# Designing a minibinder against a MarR family regulator

The target is a DNA-binding MarR family transcriptional regulator from Luteimicrobium subarcticum.

Target sequence: MQDAVERTDVSSAPPVASAVAAARLARTVHRVDTLLDDRFRMVTHGGLTRRHWQLLTVLVDGVSDAETTTGVLRGYEPELADLVRRGWVVEDAGLRVTVEGSARYQEAIDEVVASREAAVDGIGADELAVAVDVLRRIAANLEK

Starting binder: ERPRLRLSDYSVPEFGLAIRRVAREEGRTVREALRRFRASAGPADADLVDRLYRSPEFLRFLLENA

Modelled complex:
Amino acid sequence: MQDAVERTDVSSAPPVASAVAAARLARTVHRVDTLLDDRFRMVTHGGLTRRHWQLLTVLVDGVSDAETTTGVLRGYEPELADLVRRGWVVEDAGLRVTVEGSARYQEAIDEVVASREAAVDGIGADELAVAVDVLRRIAANLEK
Amino acid sequence: ERPRLRLSDYSVPEFGLAIRRVAREEGRTVREALRRFRASAGPADADLVDRLYRSPEFLRFLLENA
């Protein structure tokens, strides 16, 4: 009874400690997000973002018609214009990745996979799953 | 007669993750892995697979998990 009472009744952190933990969370999430973005810029030839890489992935791996593809890529017009300017994508009867674009995408995806593996090195699958679940729950709270 | 597969019998995330894993293991693009999977499917299943991977939901999976 004593152990259950202590664990059940007083498990909540003091308000100040919870606020400190929330501030640490915000800084840590921002740091990780910034580092991940920096990695995308590095492997996509500086100045390319995760959004550029998402666009290329859809064009390289997707097999849908032009109408469906355009609908899914709504909001990516600046990134598309940049990829066209680079000669990686052409607008011909639809969007198509060029031979150069495909080669650059493949080099980038190999580097992204390697960097993701390095980023989680020494972190168990269960630990990572818990971290992702916690972040999802926090996001849900903020979206209320 | 065999039970027909319905589009609802496939979870887009489950299918997408499996195809990405196979593509990586074989050193292929997801598009190439999809082509090989479809070629190995029976006639009844091929139509369902075509609808699944051509869907906007599958494209959104590719976008979001890129």
């Amino acid at each position: 009874m004593q152990d259950a009472v202590e664990r059940t009744d007083v498990s909540s952190a003091p308000p100040v400690a919870s606020a400190v933990a929330a501030a640490r969370l915000a800084r840590t999430v921002h740091r990780v997000d910034t580092l991940l973005d920096d990695r995308f810029r590095m492997v996509t030839h500086g100045g390319l973002t995760r959004r550029h890489w998402q666009l290329l992935t859809v064009l390289v791996d997707g097999v849908s018609d032009a109408e469906t593809t355009t609908g899914v890529l709504r909001g990516y017009e600046p990134e598309l214009a940049d990829l066209v300017r680079r000669g990686w994508v052409v607008e011909d009867a639809g969007l198509r990745v060029t031979v150069e674009g495909s080669a650059r995408y493949q080099e980038a995806i190999d580097e992204v996979v390697a960097s993701r593996e390095a980023a989680v090195d020494g972190i168990g699958a269960d630990e990572l799953a818990v971290a992702v679940d916690v972040l999802r729950r926090i996001a849900a709270n903020l979206e209320k | 007669e065999r039970p027909r597969l319905r589009l609802s019998d496939y979870s887009v995330p489950e299918f997408g993750l499996a195809i990405r894993r196979v593509a990586r293991e074989e050193g292929r693009t997801v598009r190439e892995a999809l082509r090989r999977f479809r070629a190995s499917a029976g006639p009844a299943d091929a139509d369902l697979v075509d609808r699944l991977y051509r869907s906007p939901e599958f494209l959104r999976f590719l976008l979001e998990n890129a």

All structures and binding effects here are model predictions, and experiments might show something different.

## Trial 1: L59D and L62F

Following L59D and L62F, predicted binding is sharply reduced, so the starting design remains the reference. Binder Leu59, on helix 4, rests against target Ser64, Thr68, Thr69 and Val72, and binder Leu62 against target Asp61. The variant has no reliable placement. Burying a carboxylate beside Val72 is plausibly costly, but the bulkier phenylalanine could also be responsible.

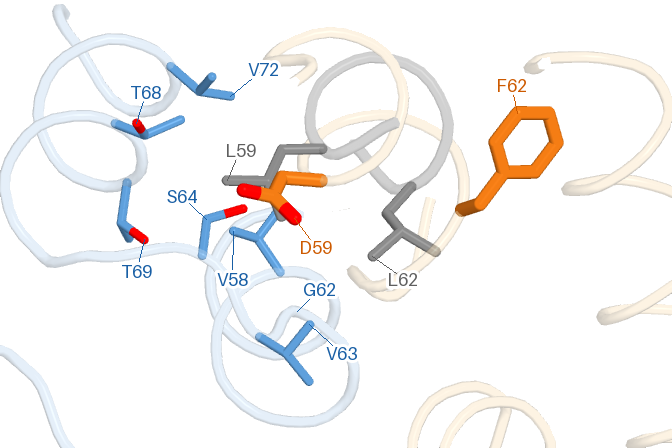
L59D and L62F laid onto the earlier pose near target Ser64, Thr68, Thr69 and Val72, with old side chains gray, new ones orange and target residues blue. Throughout, dashed lines are the polar contacts of just the one model drawn; only those that persist from model to model count as bonds in the text.

## Trial 2: L48K and V49L

Modelled binding after L48K and V49L improves, and this variant becomes the reference. Neither helix 3 position holds a lasting contact with the target, before or after. Any benefit is presumably indirect, perhaps through the binder's own packing, and cannot be assigned to either substitution.

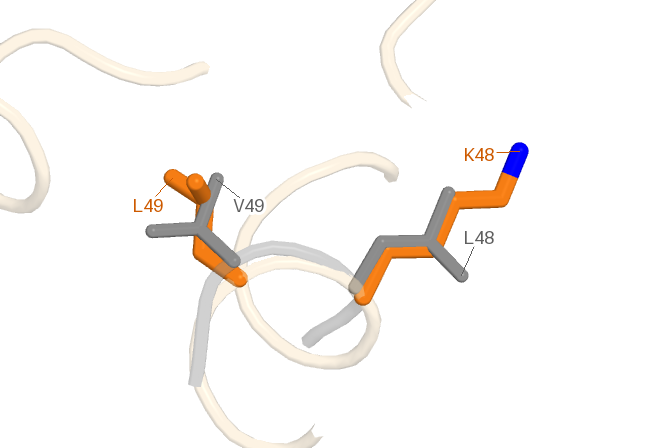
L48K and V49L, with no target residue near enough to draw.

## Trial 3: E64V and A66N

E64V and A66N, placed in the reference, seem strongly unfavorable to predicted binding and are dropped. Binder Glu64 only grazes target Arg50 and Gln54, while the terminal Ala66 nestles against target Gln54 and Thr57. The variant docks unconvincingly. Asparagine may crowd that spot, or valine, a poor helix former, may fray helix 4.

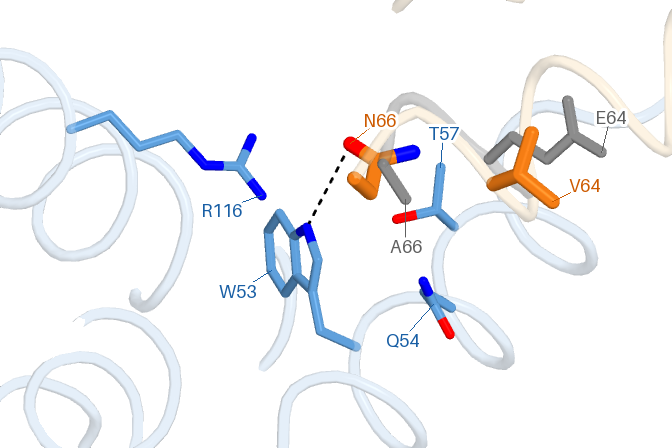
A66N and E64V with target Trp53, Gln54, Thr57 and Arg116.

## Trial 4: V30Y and L63Y

Following V30Y and L63Y, computed binding is greatly reduced, and the reference stands. Binder Val30, on helix 2, touches target Asp61 and hydrogen-bonds to it through its own backbone. Binder Leu63 makes a backbone hydrogen bond to target Gln54 and lies among Gln54, Val58, Val72 and Tyr76. No dependable complex emerges with the tyrosines, either of which may be too large.

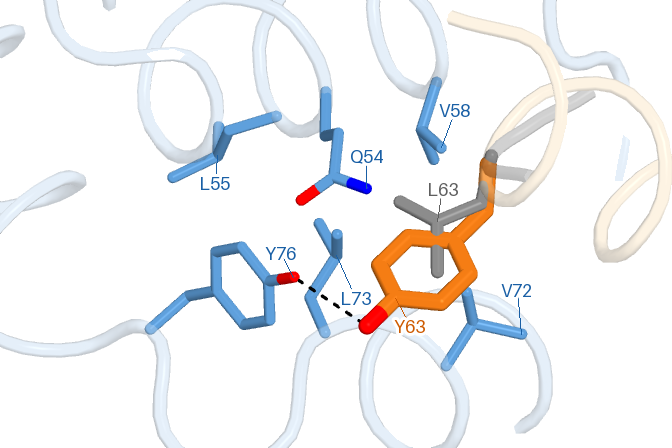
L63Y among target Gln54, Val58, Val72 and Tyr76.

## Trial 5: D9S

Predicted binding after D9S remains comparable, and the substitution is not kept. Neither aspartate nor serine in this binder loop steadily engages the target, so the charge appears to matter little.

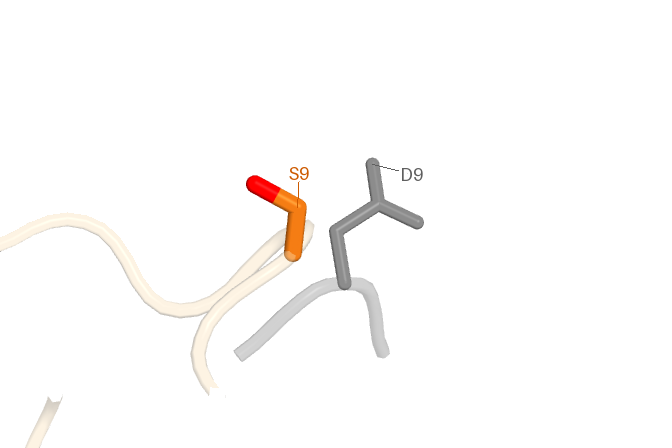
D9S, with no target residue within drawing range.

## Trial 6: R31T and L63T

In the model, R31T and L63T appear highly unfavorable to binding, and both are discarded. Binder Arg31 reaches from helix 2 to hydrogen-bond with the target backbone at Leu59, Val60 and Gly62, lying against Asp61 and Val63. The variant cannot be placed with confidence. Threonine is probably too short to replace those bonds, and too small and polar for the hydrophobic site of binder Leu63, though the effects are not separated.

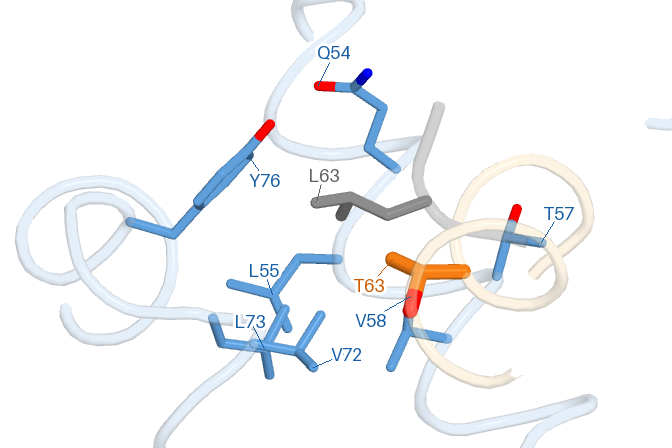
L63T laid onto the earlier pose near target Gln54, Val58, Val72 and Tyr76.

## Trial 7: S8Q

Following S8Q, expected binding is essentially unaltered, and the reference keeps serine. This binder loop position has no persistent target partner, even with glutamine's longer reach.

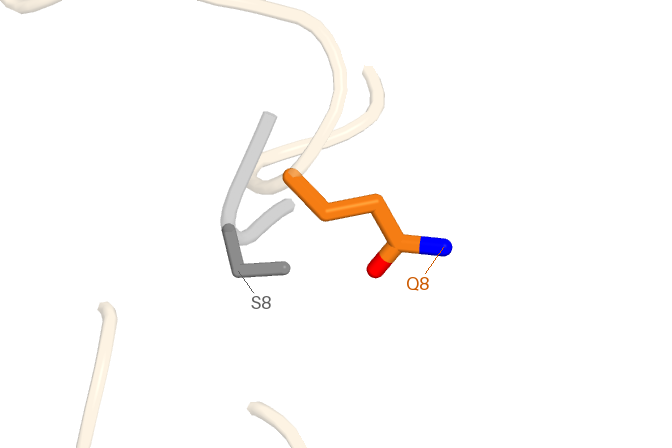
S8Q, with no target residue close enough to show.

## Trial 8: T29D

Computed binding after T29D deteriorates, so threonine stays. Binder Thr29, just before helix 2, brushes target Asp61 and Gln106, whereas aspartate holds no stable contact. Binder Arg20 gains a salt bridge to Asp61, but binder Val30 loses its backbone bond to that residue, and binder Tyr53 leaves target Val63. Repulsion between the aspartates may contribute.

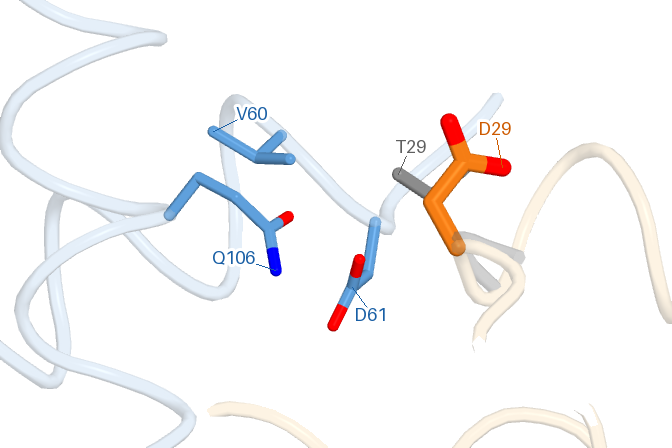
T29D near target Val60, Asp61 and Gln106.

## Trial 9: T29H

T29H, placed in the reference, seems unfavorable to modelled binding and is set aside. Histidine only skims target Gln106. Binder Val30 again loses its backbone bond, and binder Arg31 loses its bond to target Leu59 and its packing against Asp61. Charge alone cannot explain both replacements, and threonine more likely helps by capping and positioning helix 2.

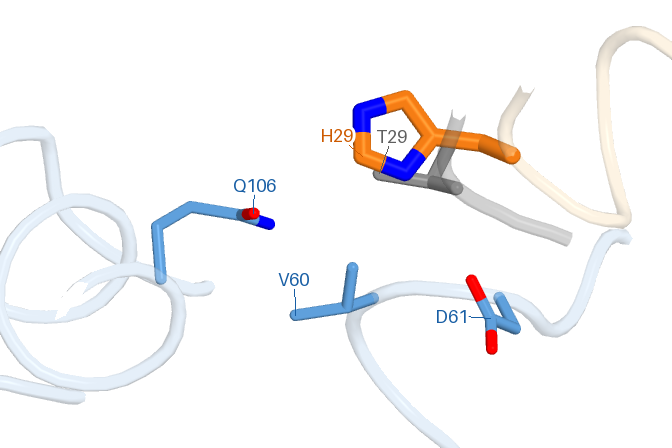
T29H beside target Val60, Asp61 and Gln106.

## Trial 10: P56E and L59Q

Following P56E and L59Q, predicted binding is about the same, and the reference is retained. Binder Glu56 leans on target Thr68 as proline does. Binder Gln59 gives up leucine's contacts with target Val58, Thr68 and Thr69, keeps Val72, and both touches and hydrogen-bonds to Ser64. The new polar interaction may offset the lost packing.

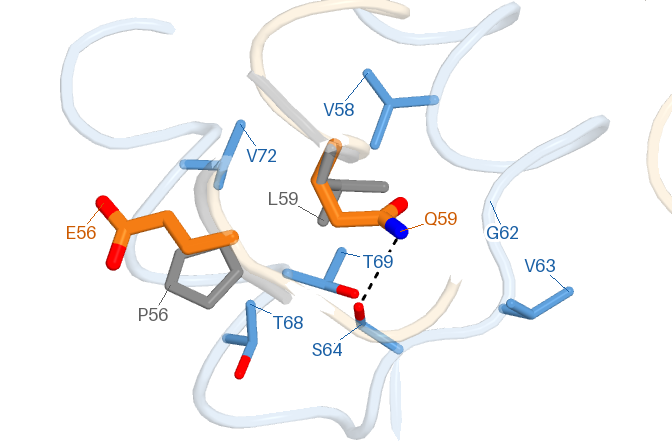
L59Q and P56E with target Val58, Ser64, Thr68, Thr69 and Val72.

## Trial 11: R24A and A66E

Modelled binding after R24A and A66E deteriorates severely, and neither is kept. Alanine cannot make the salt bridge from binder Arg24, on helix 1, to target Glu117. Glutamate adds bulk and charge where binder Ala66 meets target Gln54 and Thr57. Either could explain why the variant finds no well-defined binding mode.

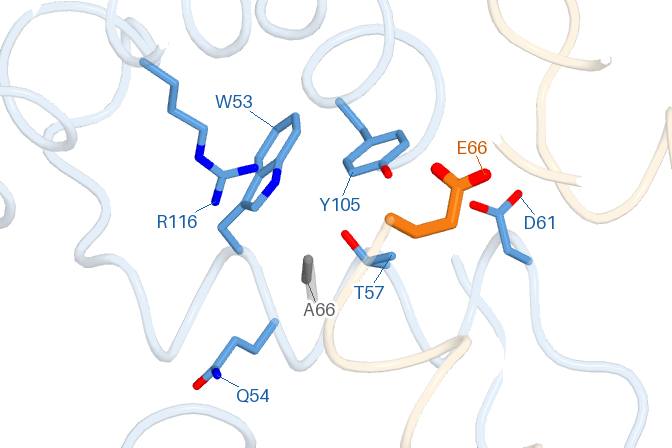
A66E laid onto the earlier pose near target Trp53, Gln54, Thr57 and Arg116.

## Trial 12: R20Q and L59M

R20Q and L59M look very unfavorable to computed binding, leaving the reference unchanged. Glutamine removes binder Arg20's positive charge from beside target Arg116 but finds no steady partner. Binder Met59 keeps target Val58, Thr69 and Val72 while losing Thr68. Target Val63 also loses packing from binder Arg31 and a hydrogen bond from binder Arg54. These losses may outweigh any relief from repulsion, but which substitution causes them is unresolved.

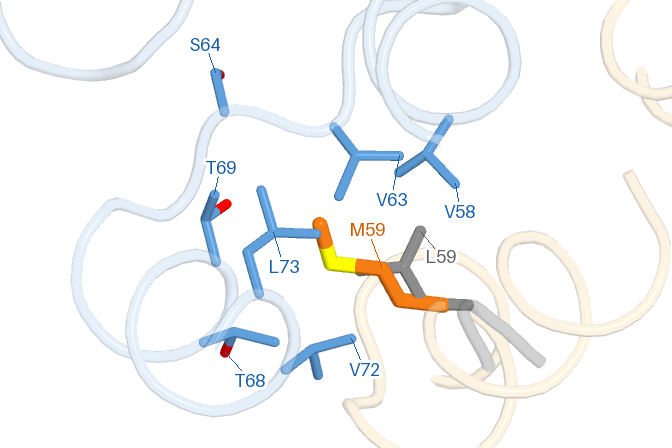
L59M among target Val58, Thr68, Thr69 and Val72.

## Trial 13: R54Q

Following R54Q, predicted binding is greatly enhanced, and this variant becomes the reference. Binder Arg54, on helix 3, hydrogen-bonds to the backbone of target Val63, while its own backbone bonds to target Ser64. Glutamine bonds to the backbones of both Val63 and Asp65, and its main chain now engages target Thr68. A shorter amide that both donates and accepts hydrogen bonds probably suits this target loop better.

Helix 2 contacts also rearrange. Binder Arg31 gains a salt bridge to target Asp61 and packing against Thr57 and Val60, while giving up its bond to target Leu59. Binder Val30 releases Asp61.

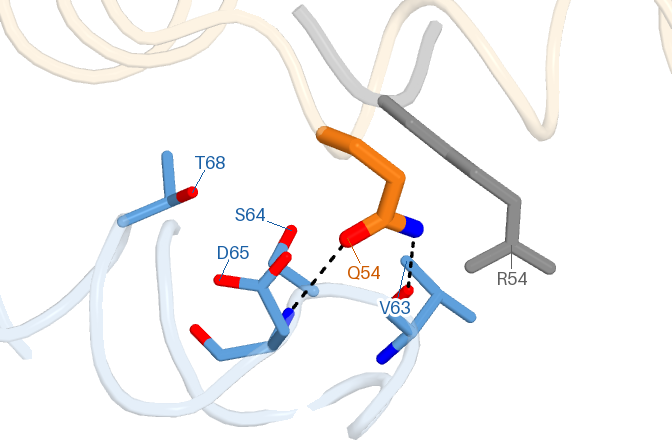
R54Q with target Val63, Ser64, Asp65 and Thr68.

## Trial 14: G27A

Expected binding after G27A deteriorates steeply, so glycine stays. Binder Gly27, between helices 1 and 2, lightly contacts target Val113 and Glu117, while alanine makes no lasting contact. Binder Arg28 gains a salt bridge to target Asp110 and packing against Val113, but binder Glu64 loses its backbone bond to target Arg50. The turn may need a backbone geometry that favors glycine.

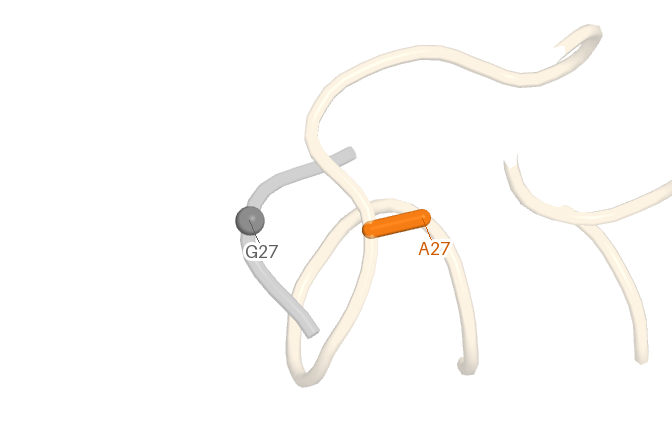
G27A, with the old binder laid onto the new pose and no target residue near enough to draw.

## Trial 15: P56E

P56E alone seems strongly unfavorable to predicted binding and is not adopted. Glutamate still touches target Thr68, but the binder shifts. Its Arg31 loses target Thr57, Val60 and the Asp61 salt bridge, and its Arg20 approaches the like-charged target Arg116. Renewed contacts of binder Arg24 with target Glu117 and binder Val30 with Asp61 apparently do not compensate. Since P56E is tolerated in trial 10, alongside L59Q and before R54Q, its cost probably depends on context.

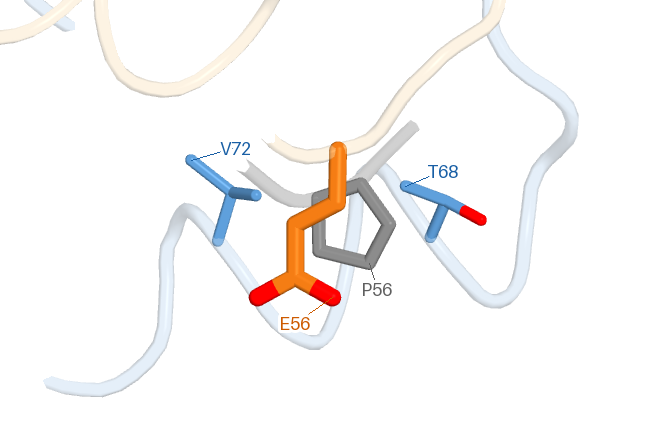
P56E near target Thr68 and Val72.

## Trial 16: L17A

Following L17A, modelled binding is much reduced, and leucine is retained. Neither side chain at this helix 1 position consistently meets the target, though binder Leu59 loses target Thr69. The contacts hardly explain so large a drop, and leucine may instead support the binder's core.

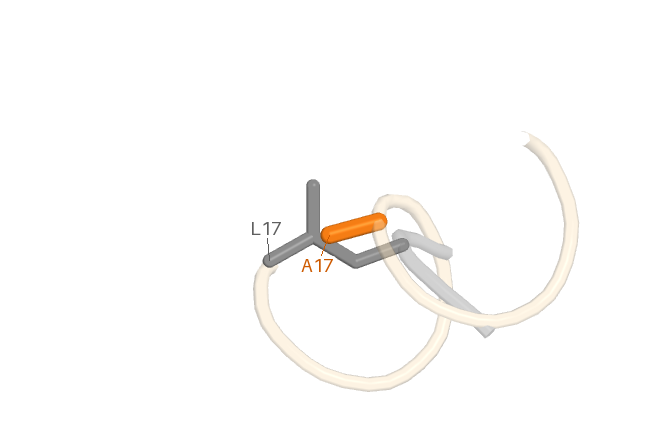
L17A, with no target residue close enough to appear.

## The final design and what the target wants

The best design carries L48K, V49L and R54Q. It is predicted to bind far better than the start, with a confidently modelled interface.

Final binder: ERPRLRLSDYSVPEFGLAIRRVAREEGRTVREALRRFRASAGPADADKLDRLYQSPEFLRFLLENA

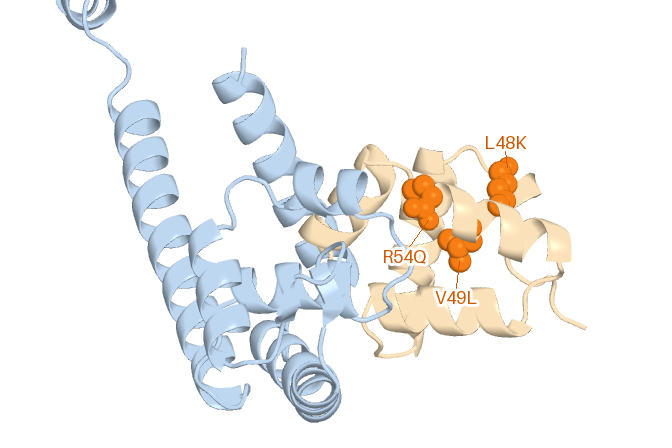
The final complex, with the target pale blue, the binder pale orange and the side chains changed by L48K, V49L and R54Q as orange spheres.

The predictions favor polar recognition of the target loop from Asp61 to Asp65. Binder Gln54 offers an amide to its backbone, binder Arg31 and Arg35 pair with Asp61, and binder Tyr53 covers Val63.

Along helix 4, they favor nonpolar side chains: binder Pro56 against target Thr68, Leu59 against target Thr68, Thr69 and Val72, and Leu63 against target Val58 and Tyr76. Just beyond, the binder's small Ala66 fits beside target Gln54 and Thr57. Glutamine at binder position 59 is tolerated in one pairing. Aspartate or methionine there, tyrosine or threonine at 63, and larger polar residues at 66 look best avoided, although each is tested only alongside another substitution.

The predictions also favor keeping binder Leu17, Gly27, Thr29 and the Lys48 and Leu49 pair, which make little or no target contact but probably hold the binding helices in position.